A methionine lies amid a helical, largely nonpolar patch on the target, an IclR family transcriptional regulator from an unclassified Rhodococcus. The binder modelled against this patch is a 118-residue nanobody, numbered sequentially rather than by an antibody scheme.

Target sequence: MSIAHGSDESVPSAVVDRVALVVGVFRDHTRLTLTEVSRLTGIPRTSTLRMIERLVRLGWLRRVDGGYELGPSLAEIGALALYRAGLDASVTSLLSELHHSTGHIVHMGVLDGRDVLYLHKVGGTSEHGIMTRAGSRVPARSSTIGKAILSAAGVAHRIGDRGVAFGSCPTGFSCIGARVGLLAGAEVGISVTAPSGDIRFDRRDAAPVRMAAAAIGQYLSTVAPPSPR

Starting design: QVQLVETGGGLVQPGGSLKLSCAASGSISNAFGMGWYRQAPGKQRELVATMLGKHFTISEDSVKGRFTISRDNAKNTVYLQMNSLKPEDTAVYYCNALYMRRGAQDYWGQGTQVTVSS

Co-folded model of the target and the binder:
């Protein structure tokens, strides 16, 4: 955690910080009541209610039975940010082809602090088998995407030599992850996941994810780098 | 089960051009990846350029801007256009097709020698 003072003196920083805090508690909770949001944020209940009502009007939250959930305007803003950073139809099409060709579940994720944030998933069973989805976070050190990104520091830039990591999930699944490169200035990786008997931890079974990661990485390097605005 | 036949290698002066061809006995649209690797004496085989899926190509950094991969689906043939050749491009160039049904299955051509020498 870092505290920074920047050039934000022309905008009330306390208001923006409080909004970020309220929205942020939904990272770990699908649905929260007013009381729960107030408790988790430490913001007094009456102030929390006023903020929630504004966020609902903006579509950043939505009112549901039993509380509040993240709203569609956040989904819109997030999708536009990813599309403009280069996560477009070409990239998602290649991820679908990787899934189609291997029969394996495909994830794409970005390193954010100590976590991998999943951006896209192709294939998979019901939530009962594989619980990850777009928006899910896992510790980077315990994910093959995170391991591949972290182990790639200082690796030569030859195609096919990008970091690859192998891992076994506790429920009888095996994963192979590979580093892609940068998306919007953050490190990105992809992985394939299948029942352990369907994936070997060798160069041959790693080749599809490694080559897809290299292709996406080169593609992203040829589109205009994202500019936060 | 897929046969790959390379042609177009040879001797060329620095700055020259060559076009390699790889004809496949089976449909290249069924391959997950199809393209070119090279191996210089005493070096590991390295990827040069390949086509992945429907929309992607990848190229080694040292050949970007100089080498272009393309295909002719009617002829089941993949090409590598090599321009501005340098002595360090000297290697045996291999065509590769990667199929993913029933696990990863690589098919390789016999290789064609490219020599860049003044």
């Amino acid at each position: 955690m870092s505290i920074a003072h920047g050039s934000d003196e022309s905008v009330p920083s306390a208001v923006v910080d409080r909004v970020a805090l309220v929205v942020g508690v939904f990272r770990d909770h699908t649905r929260l009541t007013l009381t729960e949001v107030s408790r988790l944020t430490g913001i007094p209940r009456t102030s929390t209610l006023r903020m929630i009502e504004r966020l609902v009007r903006l579509g950043w939250l939505r009112r549901v039975d039993g509380g509040y959930e993240l709203g569609p305007s956040l989904a819109e803003i997030g999708a536009l940010a990813l599309y403009r950073a280069g996560l477009d139809a070409s990239v998602t099409s290649l991820l679908s082809e990787l899934h189609h060709s291997t029969g394996h579940i495909v994830h794409m994720g970005v390193l954010d602090g100590r976590d991998v944030l999943y951006l896209h998933k192709v294939g998979g069973t019901s939530e009962h088998g594989i619980m990850t989805r777009a928006g899910s976070r896992v510790p980077a050190r315990s994910s093959t995407i995170g391991k591949a990104i972290l182990s790639a520091a200082g690796v030569a830039h030859r195609i096919g030599d990008r970091g690859v990591a192998f891992g076994s999930c506790p429920t009888g699944f095996s994963c192979i992850g590979a580093r892609v490169g940068l998306l919007a200035g953050a490190e990105v990786g992809i992985s394939v996941t299948a029942p352990s008997g369907d994936i070997r931890f060798d160069r041959r079974d790693a080749a599809p994810v490694r080559m897809a990661a290299a292709a996406i990485g080169q593609y992203l390097s040829t589109v205009a780098p994202p500019s936060p605005r | 089960q897929v046969q790959l036949v390379e042609t177009g290698g040879g001797l060329v002066q620095p700055g020259g051009s060559l076009k390699l061809s790889c004809a496949a006995s089976g449909s290249i649209s069924n391959a997950f990846g199809m393209g070119w690797y090279r191996q210089a004496p005493g070096k590991q085989r390295e990827l040069v350029a390949t086509m992945l899926g429907k929309h992607f190509t990848i190229s080694e950094d040292s050949v970007k801007g100089r080498f272009t991969i393309s295909r002719d689906n009617a002829k089941n043939t993949v090409y590598l256009q090599m321009n501005s050749l340098k002595p360090e491009d000297t290697a045996v160039y291999y065509c590769n097709a990667l199929y993913m049904r029933r696990g990863a299955q690589d098919y390789w051509g016999q290789g064609t020698q490219v020599t860049v020498s003044s």

Every structure and outcome here is computed, and none is measured. Each trial mutates the best design so far, called the parent.

## Trial 1

Problem: The backbone of binder S59 hydrogen-bonds to target Q218. Does S59->P hurt predicted binding?

Solution: Yes, it hurts, and the parent stays. No reliable pose emerges. Proline lacks an amide hydrogen and restricts the backbone, which may disrupt that bond.

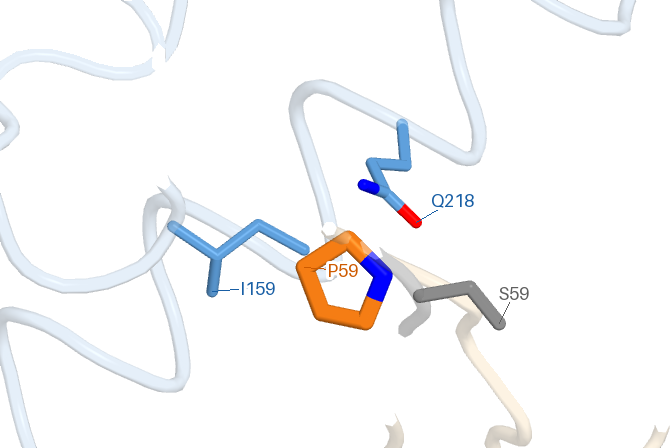
S59->P overlaid on the parent's pose, with the old side chain gray, the new one orange, and target I159 and Q218 blue. Only one of the repeated predictions is pictured each time, with dashes for its possible hydrogen bonds; a bond that most other predictions lack is treated as absent in the text.

## Trial 2

Problem: Binder I58 rests against target I159, A214 and A215, while binder R101 has no lasting contact. What does I58->H + R101->H do to the interaction?

Solution: It loosens the predicted interaction and is dropped. The binder's placement becomes uncertain. Histidine may be too polar for the surface under position 58, though either mutation could be responsible.

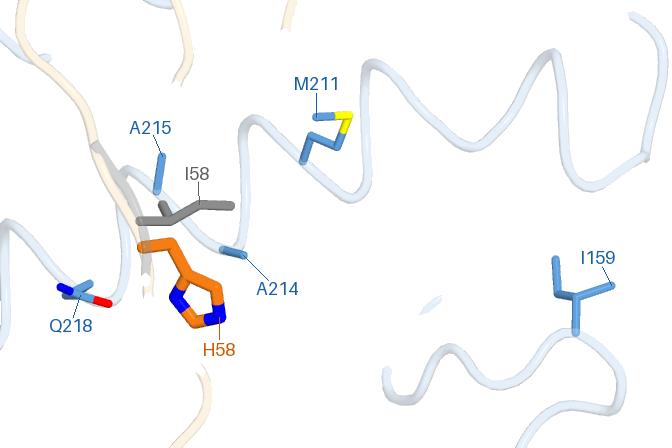
I58->H beside target I159, M211, A214, A215 and Q218.

## Trial 3

Problem: Binder F32 touches target L94, L98 and P208, and binder S59 bonds to target Q218. How does F32->D + S59->R compare with the parent?

Solution: It is predicted to underperform, so the parent stands. No convincing complex forms. Burying aspartate among leucines is probably costly, but the arginine may contribute too.

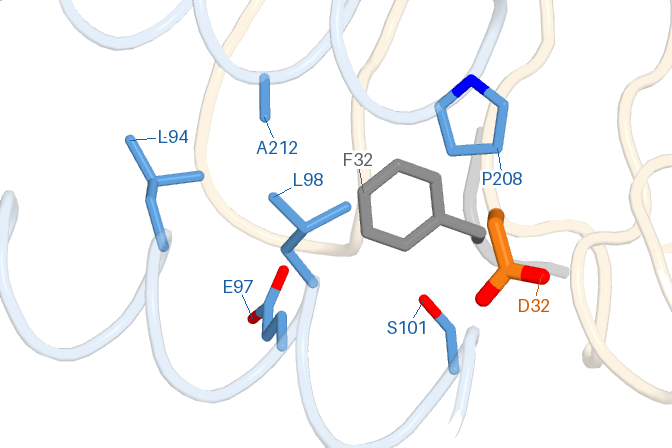
F32->D beside target L94, E97, L98, S101, P208 and A212.

## Trial 4

Problem: Binder I58 meets target I159, A214 and A215, and binder A104 meets target R204. Is it true that I58->L + A104->Y would impair recognition?

Solution: Not true; predicted recognition improves, and both mutations carry forward. The leucine leaves target I159, keeps both alanines and adds M211 and Q218, while the tyrosine still touches R204. Leucine's branching may fit the helix better, or the ring may cover more of the arginine.

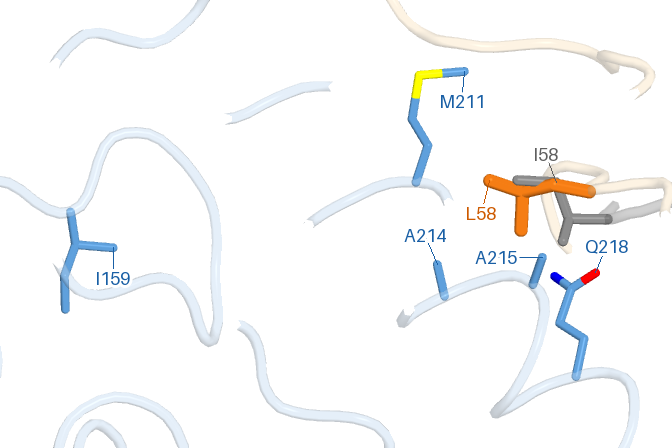
I58->L beside target I159, M211, A214, A215 and Q218.

## Trial 5

Problem: Binder M100 lies against target S101, T102 and P208. Does M100->A hurt binding?

Solution: No, it is predicted to help, and this becomes the parent. Alanine keeps the same partners, so the contacts do not explain the gain. Perhaps methionine is crowded here.

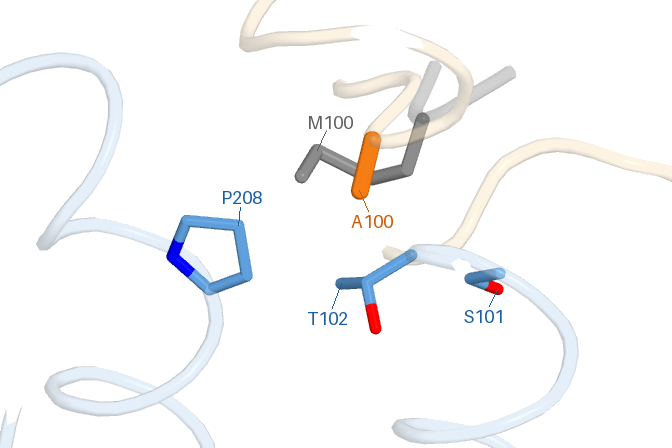
M100->A beside target S101, T102 and P208.

## Trial 6

Problem: Binder M34 has no stable contact, and binder L98 grazes target M211. Binder Y104 now touches target R204, A207 and P208, with a backbone hydrogen bond to R204. What does M34->V + L98->M + Y104->V do to the interaction?

Solution: It tightens the modelled interaction, and all three are kept. Binder M98 reaches target P208 and M211, binder V104 touches R204 and P208 without the bond, and V34 stays out of contact. Methionine's reach plausibly improves packing, although its effect is not isolated.

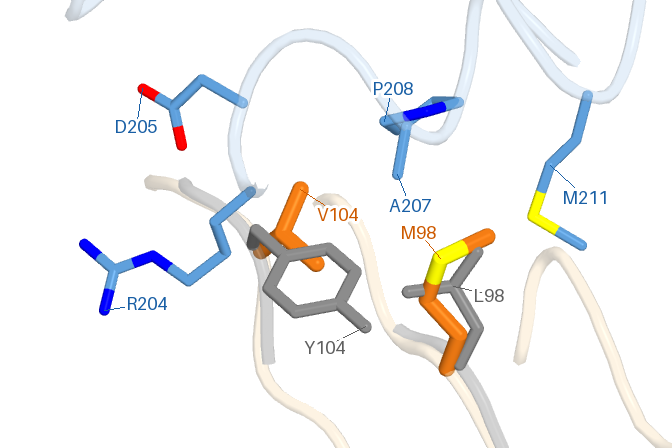
L98->M + Y104->V beside target R204, D205, A207, P208 and M211.

## Trial 7

Problem: Binder F32 now contacts target L94, E97, L98, S101 and P208, while binder L58 covers target M211, A214, A215 and Q218. How does F32->R + L58->M fare against the parent?

Solution: It is predicted to fall far short and is discarded. No dependable pose is found. Since methionine resembles leucine, the likelier cause is arginine's charge in a mostly hydrophobic pocket.

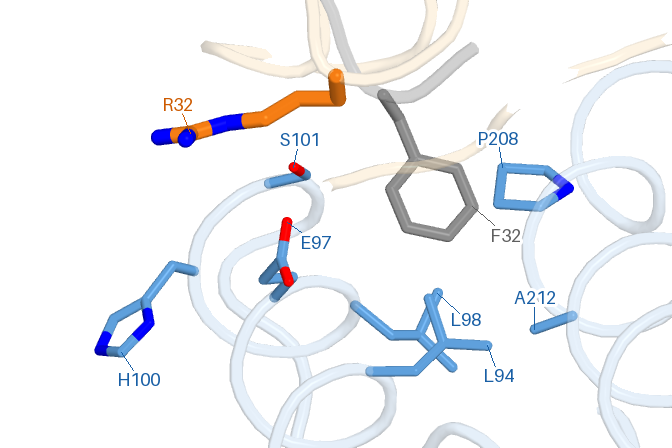
F32->R overlaid on the parent's pose, with target L94, E97, L98, H100, S101, P208 and A212.

## Trial 8

Problem: Binder V104 leans on target R204 and P208. V104->K would impair recognition: true?

Solution: Not true; predicted recognition stays steady, and valine remains. The lysine makes a backbone hydrogen bond to target R204. Elsewhere, binder E46 gains a salt bridge to target R158, and binder E60 touches R158 and bonds to the backbone of target I159. Binder A100 and R101 lose their hold on target S101, so gains and losses may cancel.

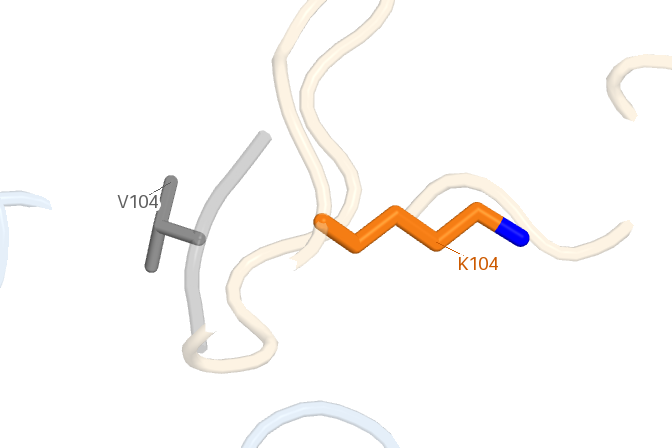
V104->K with the parent overlaid on the new pose and no target residue close enough to draw.

## Trial 9

Problem: Binder A100 touches target S101, T102 and P208. Does A100->V hurt binding?

Solution: No, predicted binding is essentially unchanged, and alanine stays. Valine keeps those partners, though binder F32 loses target S101. There seems to be room for a slightly larger side chain.

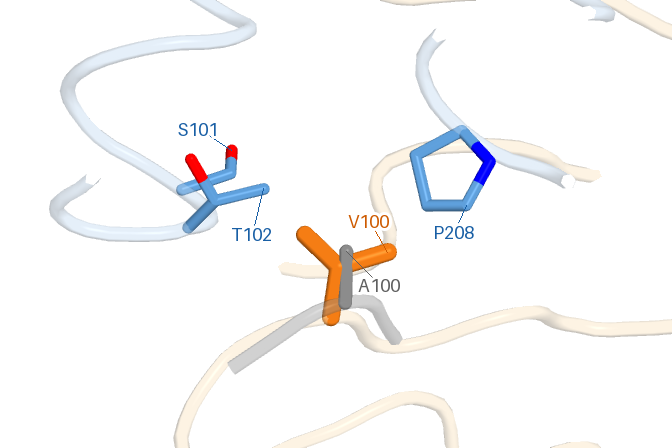
A100->V beside target S101, T102 and P208.

## Trial 10

Problem: Binder F32 sits among target L94, E97, L98, S101 and P208. What does F32->N do to the interaction?

Solution: It greatly loosens the predicted interaction and is rejected. The binder cannot be placed reliably. Because asparagine is neutral and the only mutation, losing the large nonpolar ring appears damaging even without adding a charge.

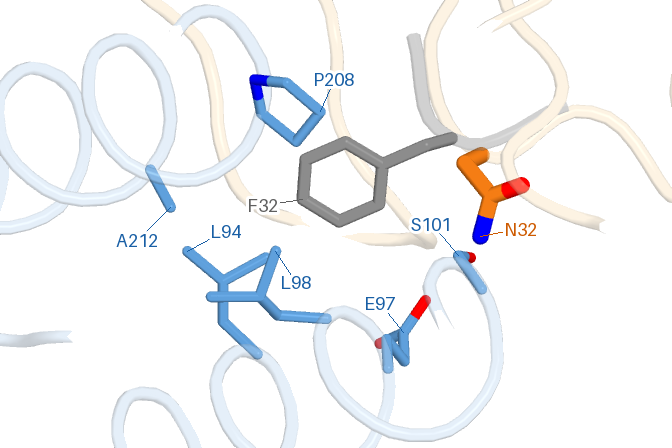
F32->N overlaid on the parent's pose, with target L94, E97, L98, S101, P208 and A212.

## Trial 11

Problem: Binder N30 has no regular partner, binder G53 brushes target L94 and E97, and binder L58 covers target M211, A214, A215 and Q218. How does N30->K + G53->Q + L58->E compare with the parent?

Solution: It is expected to underperform badly, so none is kept. The pose is unresolved. Glutamate probably suits the nonpolar helix face poorly, though replacing glycine could also strain the loop.

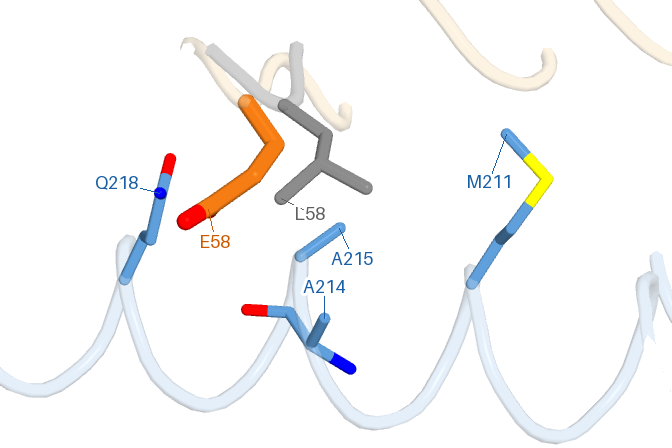
L58->E overlaid on the parent's pose, with target M211, A214, A215 and Q218.

## Trial 12

Problem: Binder F32 occupies the pocket by target L94, L98 and P208, binder L58 lies beside target M211, and binder G103 skims target D205. Would F32->W + L58->W + G103->L impair recognition?

Solution: No; computed recognition holds steady, and the parent remains. Binder W32 keeps phenylalanine's partners, adds target A212 and hydrogen-bonds to the P208 backbone. Binder W58 retains target A214, A215 and Q218 but loses M211, and L103 finds no lasting contact. Both sites seem to accept a large ring, though opposing effects could be hidden.

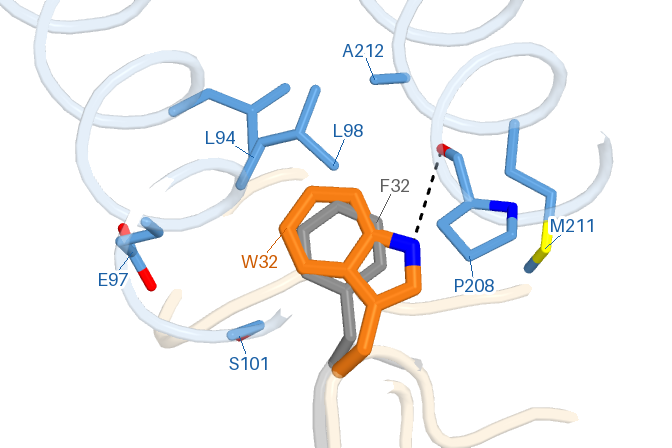
F32->W beside target L94, E97, L98, S101, P208, M211 and A212.

## Trial 13

Problem: Binder T57 lightly contacts target A215 and Q218. Does T57->I hurt binding?

Solution: No, modelled binding is about the same, and threonine stays. Isoleucine makes the same glancing contacts, so its extra nonpolar surface probably goes unused.

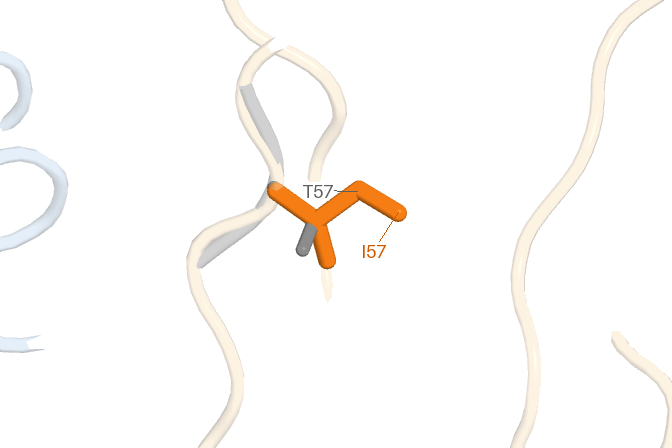
T57->I, with no target residue near enough to draw.

## Trial 14

Problem: Binder M98 presses on target P208 and M211, and binder A100 on target S101, T102 and P208. What does M98->V + A100->W do to the interaction?

Solution: It sharply loosens the predicted interaction and is dropped. The valine only grazes target P208, while the tryptophan meets target T102, H104 and P208. Binder D106 gains a salt bridge to target R204, but binder F32 loses target L94 and E97, and binder L58 loses M211. Tryptophan may wedge the surfaces apart, and valine may be too short.

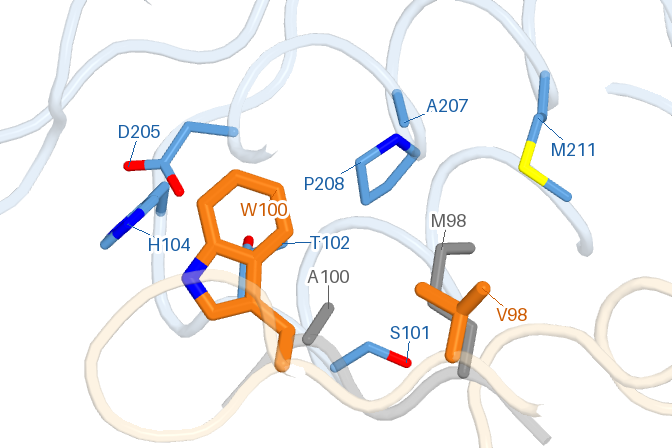
M98->V + A100->W beside target S101, T102, H104, D205, A207, P208 and M211.

## Trial 15

Problem: Binder Q105 makes no persistent target contact. How does Q105->R compare with the parent?

Solution: It is predicted to match the parent, which stays. Arginine also finds no partner, probably remaining in solvent, and binder A100 loses target P208 without evident cost.

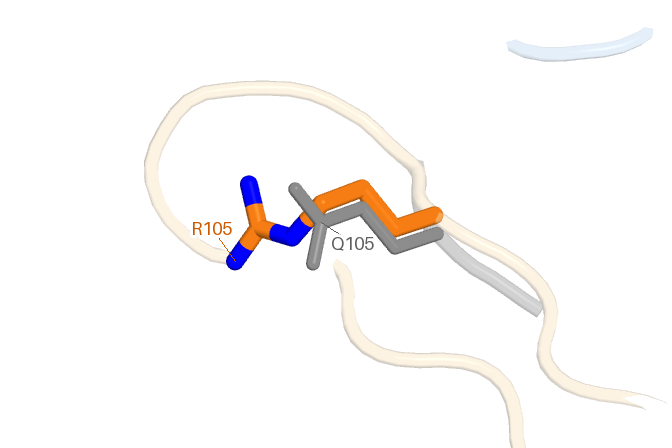
Q105->R, with no target residue near enough to draw.

## Trial 16

Problem: Binder T57 brushes target A215 and Q218. T57->V would impair recognition: true?

Solution: Not true; predicted recognition is steady, and the parent is retained. Valine brushes the same residues, suggesting that threonine's hydroxyl contributes little.

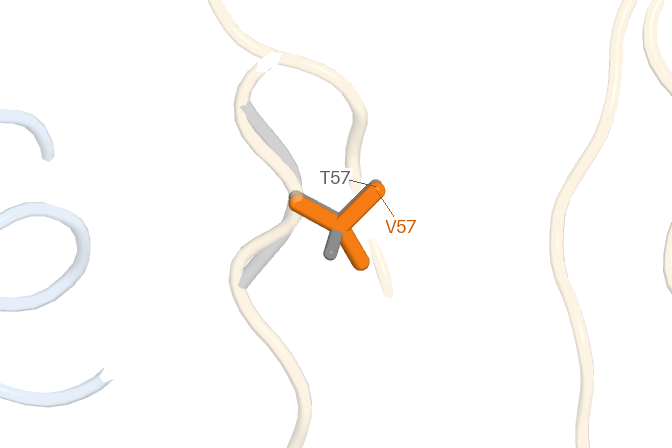
T57->V, with no target residue near enough to draw.

## The resulting design

The best design carries M34->V + I58->L + L98->M + M100->A + A104->V. It is predicted to be far better than the start, with a confidently modelled interface.

Final sequence: QVQLVETGGGLVQPGGSLKLSCAASGSISNAFGVGWYRQAPGKQRELVATMLGKHFTLSEDSVKGRFTISRDNAKNTVYLQMNSLKPEDTAVYYCNAMYARRGVQDYWGQGTQVTVSS

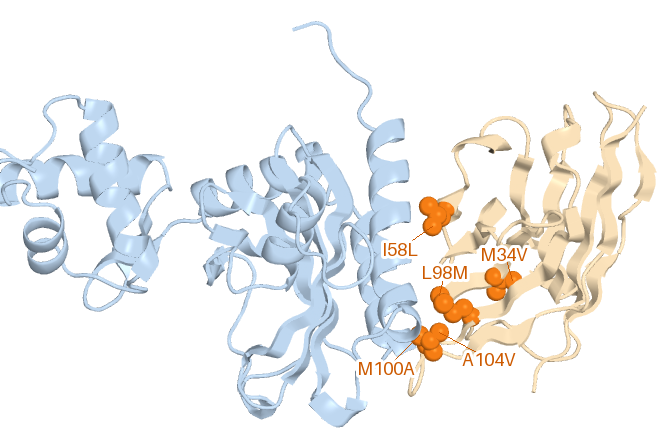
The whole final complex, with the target pale blue, the binder pale orange, and side chains that differ from the start as orange spheres.

The predictions favor nonpolar coverage of the target's helices around L94, P208 and M211. Binder position 32 does best with a large aromatic ring, phenylalanine or apparently tryptophan. Leucine at binder 58 and methionine at binder 98 join T50 and L52 around target M211, although each arrives alongside other mutations. Binder 100 favors a small residue such as alanine or valine, while 57, 104 and 105 tolerate some variety.

Binder F56, never varied, lies against target S90, V91, L94, A215, I216 and Y219. Backbone hydrogen bonds link binder K54, S59 and R101 to target E97, Q218 and S101, respectively.

The predictions argue against charged or small polar residues at binder 32 and proline at 59. Less certainly, because the evidence comes from combined mutations, they also disfavor polar residues at 58 and a bulky 100 paired with a shortened 98.